The target is a PepSY domain-containing protein from Pseudomonadota, possibly a single domain of it. The site spreads across its strands and onto neighboring helices and loops, mixing charged side chains with aromatic and aliphatic ones.

Target sequence: MNKQLFRIALPLLLALSAGAASAHGDVKCTTKPKSEWKPHEELAQKLTKEGWQIRRMEATNSCYEVYAKDPKGKRVEAFFDPVTFARVEE

The binder is a 68-residue minibinder with two helices and a tail that pairs with a target strand.

Starting sequence: VPPEEEERRFEAEFDRLEYEFWRALDAAEAEGGEEAERAVEEAYDRLFALLDRYNPGSNSYYFRDRSN

Computed backbone of the complex, before any changes:
Amino acid sequence: MNKQLFRIALPLLLALSAGAASAHGDVKCTTKPKSEWKPHEELAQKLTKEGWQIRRMEATNSCYEVYAKDPKGKRVEAFFDPVTFARVEE
Amino acid sequence: VPPEEEERRFEAEFDRLEYEFWRALDAAEAEGGEEAERAVEEAYDRLFALLDRYNPGSNSYYFRDRSN
Repeated sequence: MNKQLFRIALPLLLALSAGAASAHGDVKCTTKPKSEWKPHEELAQKLTKEGWQIRRMEATNSCYEVYAKDPKGKRVEAFFDPVTFARVEE
Repeated sequence: VPPEEEERRFEAEFDRLEYEFWRALDAAEAEGGEEAERAVEEAYDRLFALLDRYNPGSNSYYFRDRSN
């Protein structure tokens, strides 16, 4: 697990109490309908050229969710806006 | 095992491991501590081990549309 994710989650838990809604279910990428989304193959091609090794991709209601090794070889789960292909941080 | 059944078993296992990962992450966010962090790392490792076992090739990936 990336220390960045742990540090971000830890301060939120301490500040907002354990009753806060889980952030993992709230990732929102686009408000555009699926008819405006670019093909997932285009995102895969872009990421592959950047050095990612994609294992799995899912379309959610608003995102492309990618399970991959990033260019540094690190295992990551990443969310991308399916219209702009911008990475969306959780 | 037939290919179609193999795919169903893979997806069921992925969903189960993904659920366990998110539960572990939620628990770590709520409780903190080294044991909670270790549970998250173990869940993450199991998920990626499954994906590595079923990787269809170096130039391809599995895609699933789970939108409504």

All structures and binding outcomes here are computational estimates, and none has been measured. Each mutant is made from, and compared with, the current lead, which begins as the starting design. Swaps always refer to the binder.

## Mutant 1

Tyr62His + Arg66Leu alters the tail, where Tyr62 rests against target Arg56 and Arg66 forms salt bridges with target Glu58 and Glu65. The pair is predicted to be harmless, and the lead stays. Those side-chain interactions disappear and the binder shifts, but both positions keep their backbone hydrogen bonds, which may matter more here.

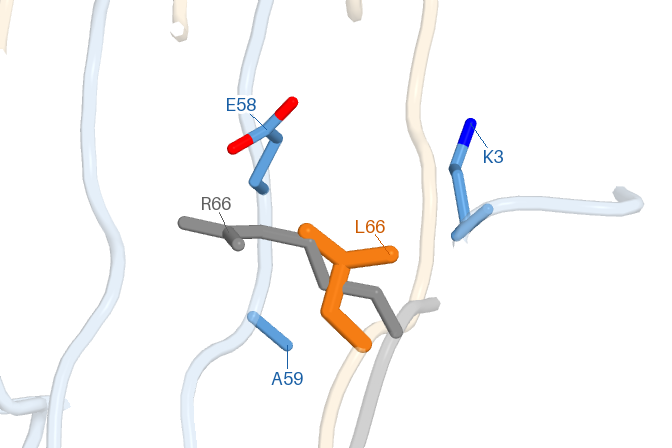
Arg66Leu near target Glu58 and Ala59, with the old side chain gray, the new one orange and target residues blue. The close-ups each come from a single predicted structure, whose polar contacts are dashed; the discussion ignores those that don't recur across predictions.

## Mutant 2

In Phe48Leu + Asn68Glu, the outgoing Phe48 lies against target Tyr67 and Arg75, while the terminal Asn68 touches target Asn61. This mutant is predicted to bind more weakly. Leu48 no longer reaches the tyrosine, and Glu68 keeps only a backbone hydrogen bond. Lost aromatic packing is a plausible cause, though either swap could contribute.

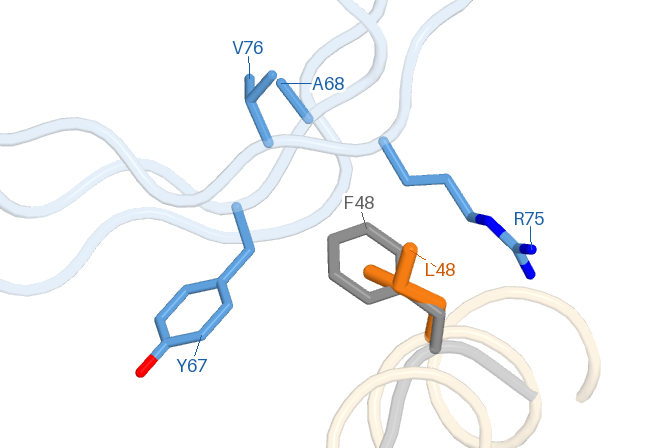
Phe48Leu beside target Tyr67 and Arg75.

## Mutant 3

Phe14Leu + Phe63Pro replaces a ring touching target Arg56 and Tyr67, and another nestled among target His40, Met57, Glu58, Ala59 and Tyr64. The calculation strongly disfavors it, and no reliable binding arrangement emerges. Besides removing aromatic surface, the pair probably distorts the binder's strand with proline.

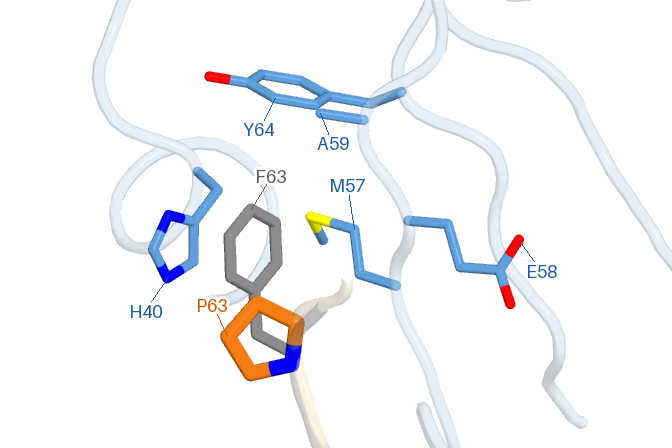
Phe63Pro among target His40, Met57 and Tyr64.

## Mutant 4

Glu41Ile + Phe63Gln changes a helical glutamate with no lasting target contact, along with the ring beside target His40 and Met57. The result is predicted to bind far worse, and again its placement is uncertain. Polar glutamine is likely a poor substitute in that largely hydrophobic pocket.

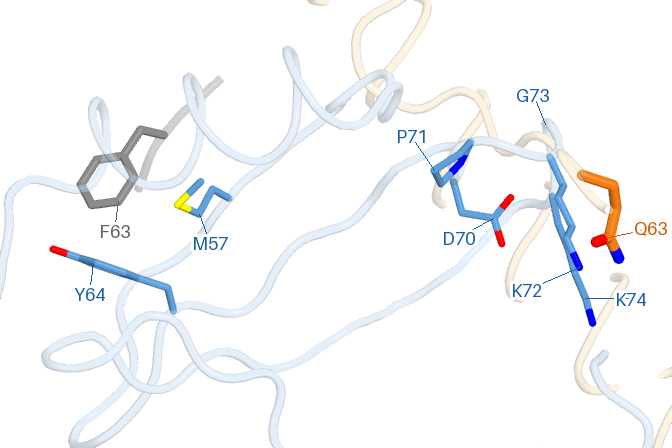
Phe63Gln overlaid on the lead's pose, with target Met57, Tyr64 and Asp70 through Lys74.

## Mutant 5

Glu29Leu + Phe63His pairs another replacement of the pocket phenylalanine with a swap at Glu29, which has no regular partner. It underperforms in silico. Leu29 stays unengaged, while His63 touches target His40 and Met57 but loses Glu58, Ala59 and Tyr64. A smaller, more polar ring seems to fill the pocket less well.

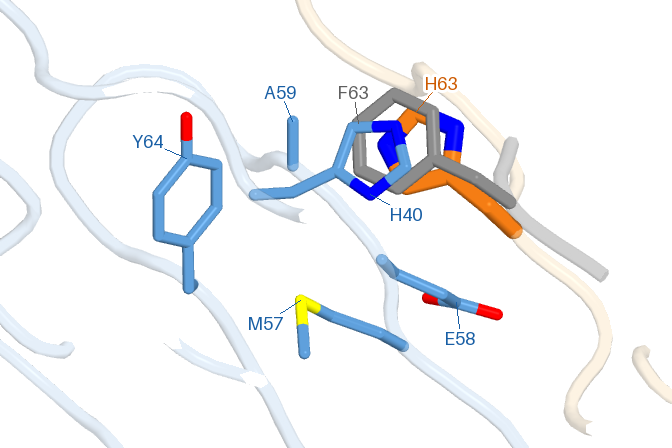
Phe63His with target His40, Met57 and Tyr64.

## Mutant 6

Trp22Arg + Phe48Trp involves both helices: Trp22 leans on target His24 and Glu77, and Phe48 on target Tyr67 and Arg75. The mutant is predicted to bind much more tightly and becomes the current lead. Arg22 forms salt bridges with target Glu65 and Glu77, and Trp48 extends its packing to target Arg55 and Ala68. A positive charge facing acids and a broader ring both make chemical sense, but their effects cannot be separated.

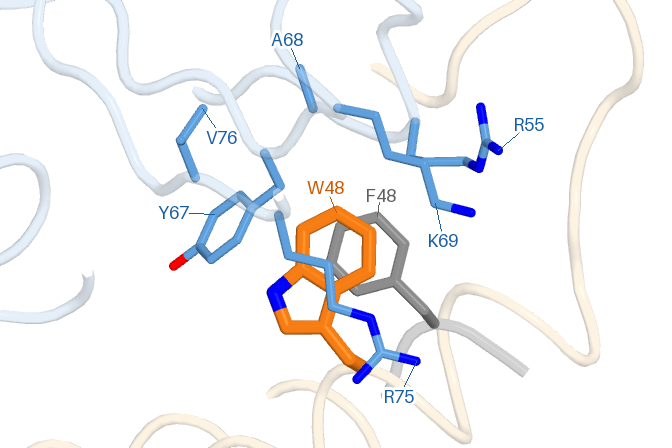
Phe48Trp amid target Arg55, Tyr67, Ala68 and Arg75.

## Mutant 7

Ala36Ser + Tyr62Pro changes an alanine without steady contacts and a tyrosine whose backbone bonds to target Arg55 and Met57. The calculation favors the pair, so both swaps join the lead. Ser36 finds no partner. Pro62 keeps the bond to target Met57 and sits against target Arg55 and Arg56, while binder Asp52 gains a salt bridge with target Lys69. Proline may help by stiffening the loop just before the strand.

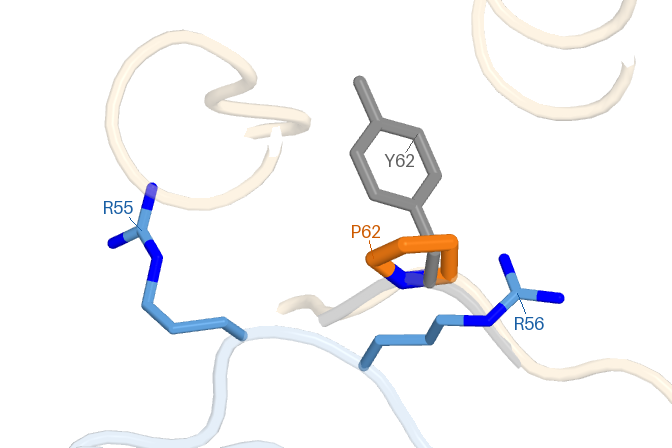
Tyr62Pro next to target Arg55 and Arg56.

## Mutant 8

Trp48Gln + Leu51Asp acts on the second helix, where Trp48 covers target Tyr67, Ala68 and Arg75, and Leu51 meets target Arg56 and Tyr67. It is predicted to be very harmful. The binder moves and loses salt bridges, with Gln48 contacting target Arg55 and Asp51 only grazing it. Stripping the hydrophobic cover from target Tyr67 is the likely problem.

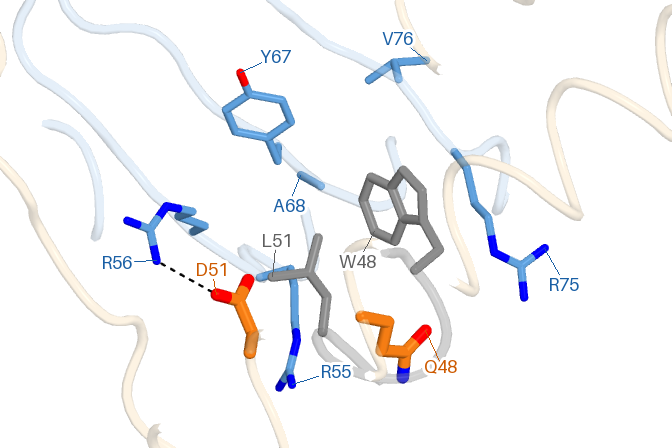
Trp48Gln + Leu51Asp facing target Arg55, Arg56, Tyr67 and Arg75.

## Mutant 9

In Tyr54Trp + Asp65Tyr, the original Tyr54 bonds through its backbone to target Arg55, and Asp65 pairs with target Lys34 and touches target Ala59. Predicted binding weakens. Trp54 only brushes the arginine, and Tyr65 keeps the alanine contact without the salt bridge. The binder shifts and the tail's tip loses hydrogen bonds, suggesting that the aspartate helps hold it down.

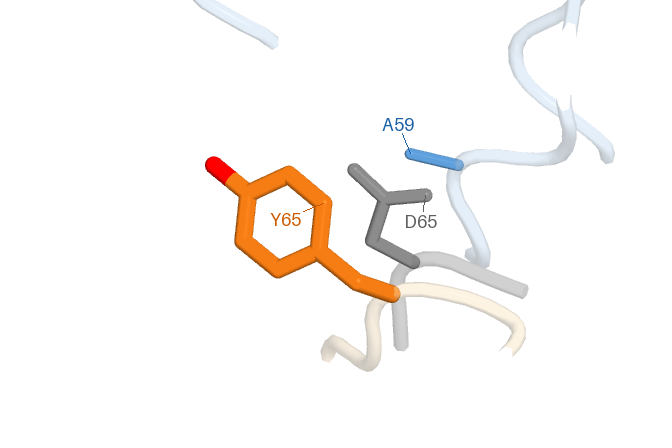
Asp65Tyr beside target Ala59, with the old binder overlaid on the new pose.

## Mutant 10

Phe10Ile + Leu25Phe changes the first helix, where Phe10 skims target Arg56 and Leu25 has no consistent contact. The calculation is indifferent, and the lead is retained. Although the pose shifts, neither new side chain engages the target steadily, which probably explains the flat result.

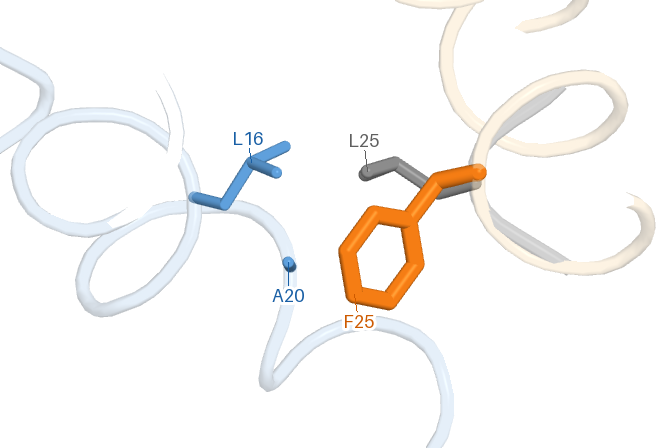
Leu25Phe with target Leu16 and Ala20, the old binder overlaid on the new pose.

## Mutant 11

Phe63Tyr + Arg66Lys replaces the pocket ring and an arginine paired with target Glu58. Predicted binding is about the same, so neither swap is kept. Tyr63 still contacts target His40, Met57 and Glu58, and Lys66 preserves the salt bridge. Each apparently retains enough of the original chemistry.

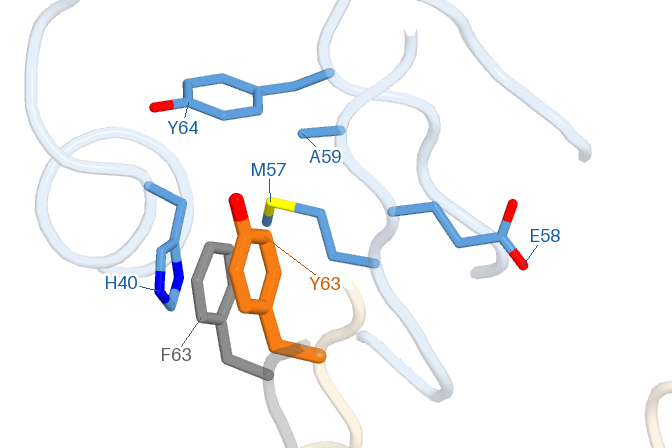
Phe63Tyr among target His40, Met57 and Glu58.

## Mutant 12

Phe10Tyr + Tyr44Trp changes a ring in glancing contact with target Arg56, and a tyrosine that lies against target Arg75 and bonds to its backbone. This mutant outperforms the lead in silico and replaces it. Tyr10 hydrogen-bonds to target Arg56, and Trp44 spreads over target Arg75, Val76 and Glu77. Either gain might outweigh the loss of the old hydrogen bond and of binder Asp45's salt bridge to target Arg75.

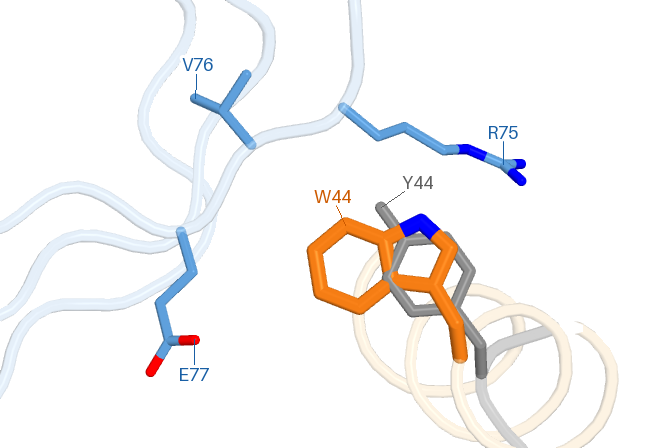
Tyr44Trp against target Arg75, Val76 and Glu77.

## Mutant 13

Phe21Tyr + Val40Ala swaps a ring that scarcely reaches target Glu77 and a valine with no regular contact. The changes are predicted to be harmless but are not carried forward. Tyr21 only grazes target His24 and Glu77, and Ala40 stays unengaged, so both positions appear peripheral.

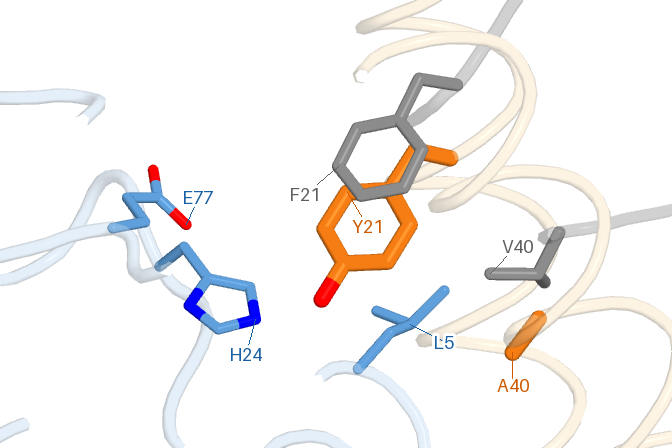
Phe21Tyr + Val40Ala with target Leu5, His24 and Glu77.

## Mutant 14

Arg22Glu + Leu51Arg reverses the charge facing target Glu65 and Glu77 and replaces the leucine on target Arg56 and Tyr67. It is predicted to bind far more weakly. In a shifted pose, Glu22 brushes target Arg55 and Arg56, Arg51 bonds to the backbone of target Ile54, and the first helix loses its earlier hold on target Arg56. Charge repulsion at either position could drive this rearrangement.

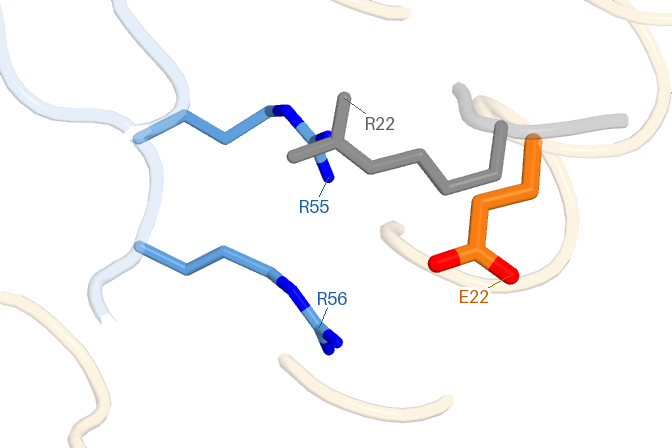
Arg22Glu near target Arg55 and Arg56, with the old binder overlaid on the new pose.

## Mutant 15

Phe63Val + Asp65Leu puts aliphatic side chains in place of the pocket ring and the partner of target Lys34. The calculation disfavors it. Leu65 now occupies the pocket, Val63 moves to target Ala44 and Ile54, and binder Tyr61 loses contact with target His40 and Met57. The tail seems to slide to bury the leucine, at the cost of its original fit.

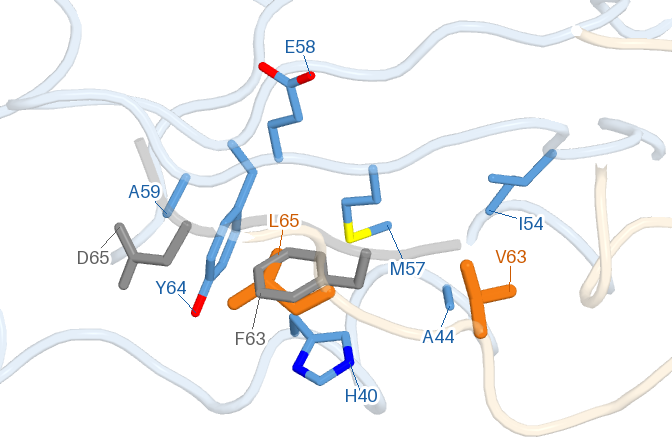
Phe63Val + Asp65Leu with target His40, Ala44, Ile54 and Met57, the old binder overlaid on the new pose.

## Mutant 16

Asp26Leu + Glu29Gln replaces first-helix acids that both hydrogen-bond to target His24 in the current lead. The mutant performs about equally in silico, leaving the lead in place. Leu26 has no stable contact, and Gln29 bonds to target Ser22. The histidine bonds may be worth little, as is common for exposed polar contacts.

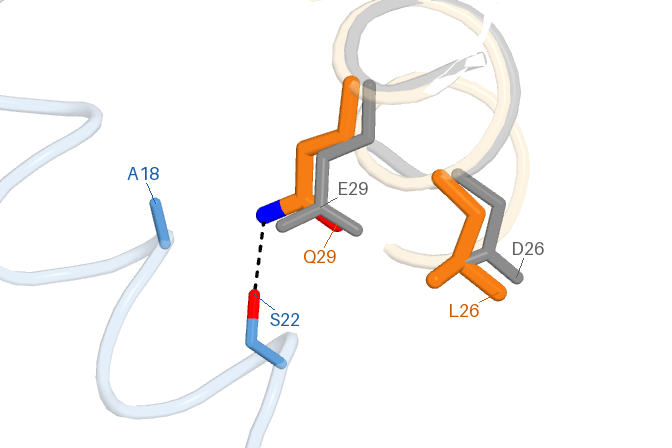
Asp26Leu + Glu29Gln near target Ala18 and Ser22, with the old binder overlaid on the new pose.

## Mutant 17

Phe14Tyr + Phe63Leu changes the ring on target Arg56, Glu58 and Tyr67 together with the pocket ring. The pair is predicted to be harmful. Tyr14 adds a hydrogen bond to target Glu58, and Leu63 touches the same residues as phenylalanine. However, binder Tyr61 loses its packing against target His40, and binder Pro62 its backbone bond to target Met57. Leucine's branched shape may unsettle its neighbors.

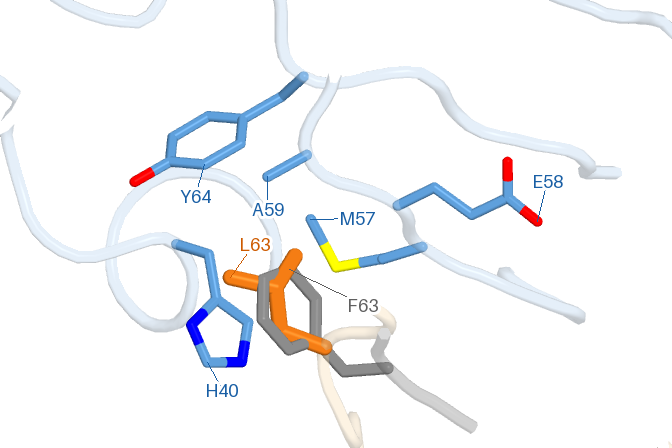
Phe63Leu surrounded by target His40, Met57, Ala59 and Tyr64.

## Mutant 18

Phe14Tyr + Phe63Met replaces the same rings, on target Tyr67 and in the pocket. Predicted binding is essentially unchanged, and the lead stands. Tyr14 again bonds to target Glu58, while Met63 contacts target His40, Met57, Glu58 and Ala59. Only position 63 differs from the previous mutant, so the calculation prefers methionine to leucine here, perhaps because an unbranched chain adapts more easily.

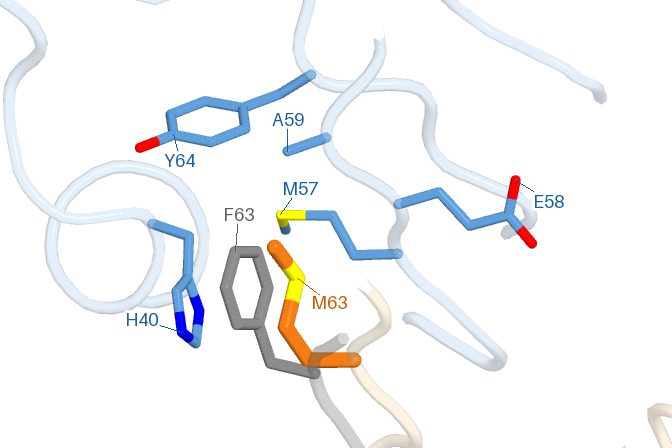
Phe63Met with target His40, Met57, Glu58 and Ala59.

## Mutant 19

Leu51His + Tyr54Phe changes the leucine against target Arg56 and Tyr67 and a loop tyrosine now lacking steady contact. It underperforms badly in silico. His51 keeps those neighbors and adds target Arg55, Phe54 stays unengaged, and binder Asp52 loses its salt bridge with target Lys69. The contacts hardly explain so large a drop, though burying a polar ring may be costly.

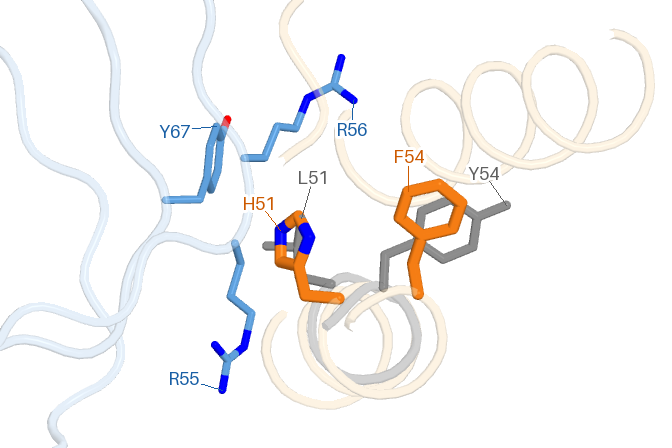
Leu51His + Tyr54Phe near target Arg55, Arg56 and Tyr67.

## The final design and what the target wants

The best design is mutant 12, which carries Phe10Tyr + Trp22Arg + Ala36Ser + Tyr44Trp + Phe48Trp + Tyr62Pro. It is predicted to bind far better than the start, with a confidently modelled interface.

Final sequence: VPPEEEERRYEAEFDRLEYEFRRALDAAEAEGGEESERAVEEAWDRLWALLDRYNPGSNSYPFRDRSN

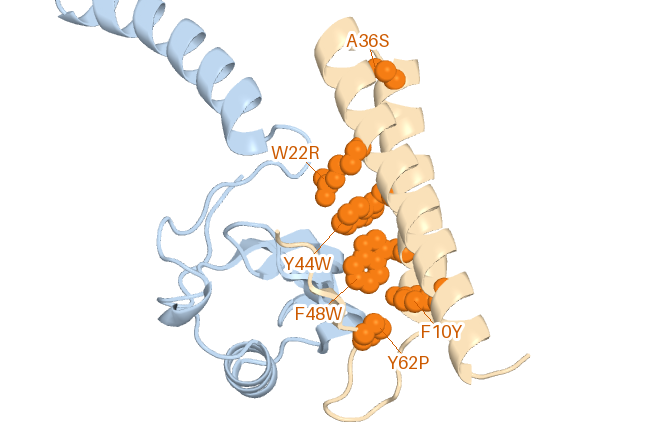
The final complex, with the target pale blue, the binder pale orange and side chains that differ from the start as orange spheres.

On the binder's helices, the predictions favor broad hydrophobic cover over target Tyr67 and the nearby arginines, supplied by Phe14, Trp44, Trp48 and Leu51. Around this patch they favor complementary polar groups: binder Arg22 facing target Glu65 and Glu77, binder Tyr10 and Glu11 facing target Arg56, and binder Asp52 among target Arg55, Lys69 and Arg75. Because the retained swaps arrived in pairs, their individual contributions remain uncertain.

In the tail, the predictions favor intact backbone pairing with target Met57 and Ala59, supported by binder Tyr61 and Pro62, with Asp65 reaching target Lys34. Binder position 63 suits phenylalanine, and tyrosine or methionine appears tolerated. There seems to be more freedom at binder positions 21, 25, 26, 29, 40 and 66.

The disfavored mutants suggest what to avoid in the binder: a smaller side chain at 48, a polar or charged one at 51, an acid at 22, a hydrophobic replacement at 65, and proline, glutamine, histidine or a branched aliphatic residue at 63.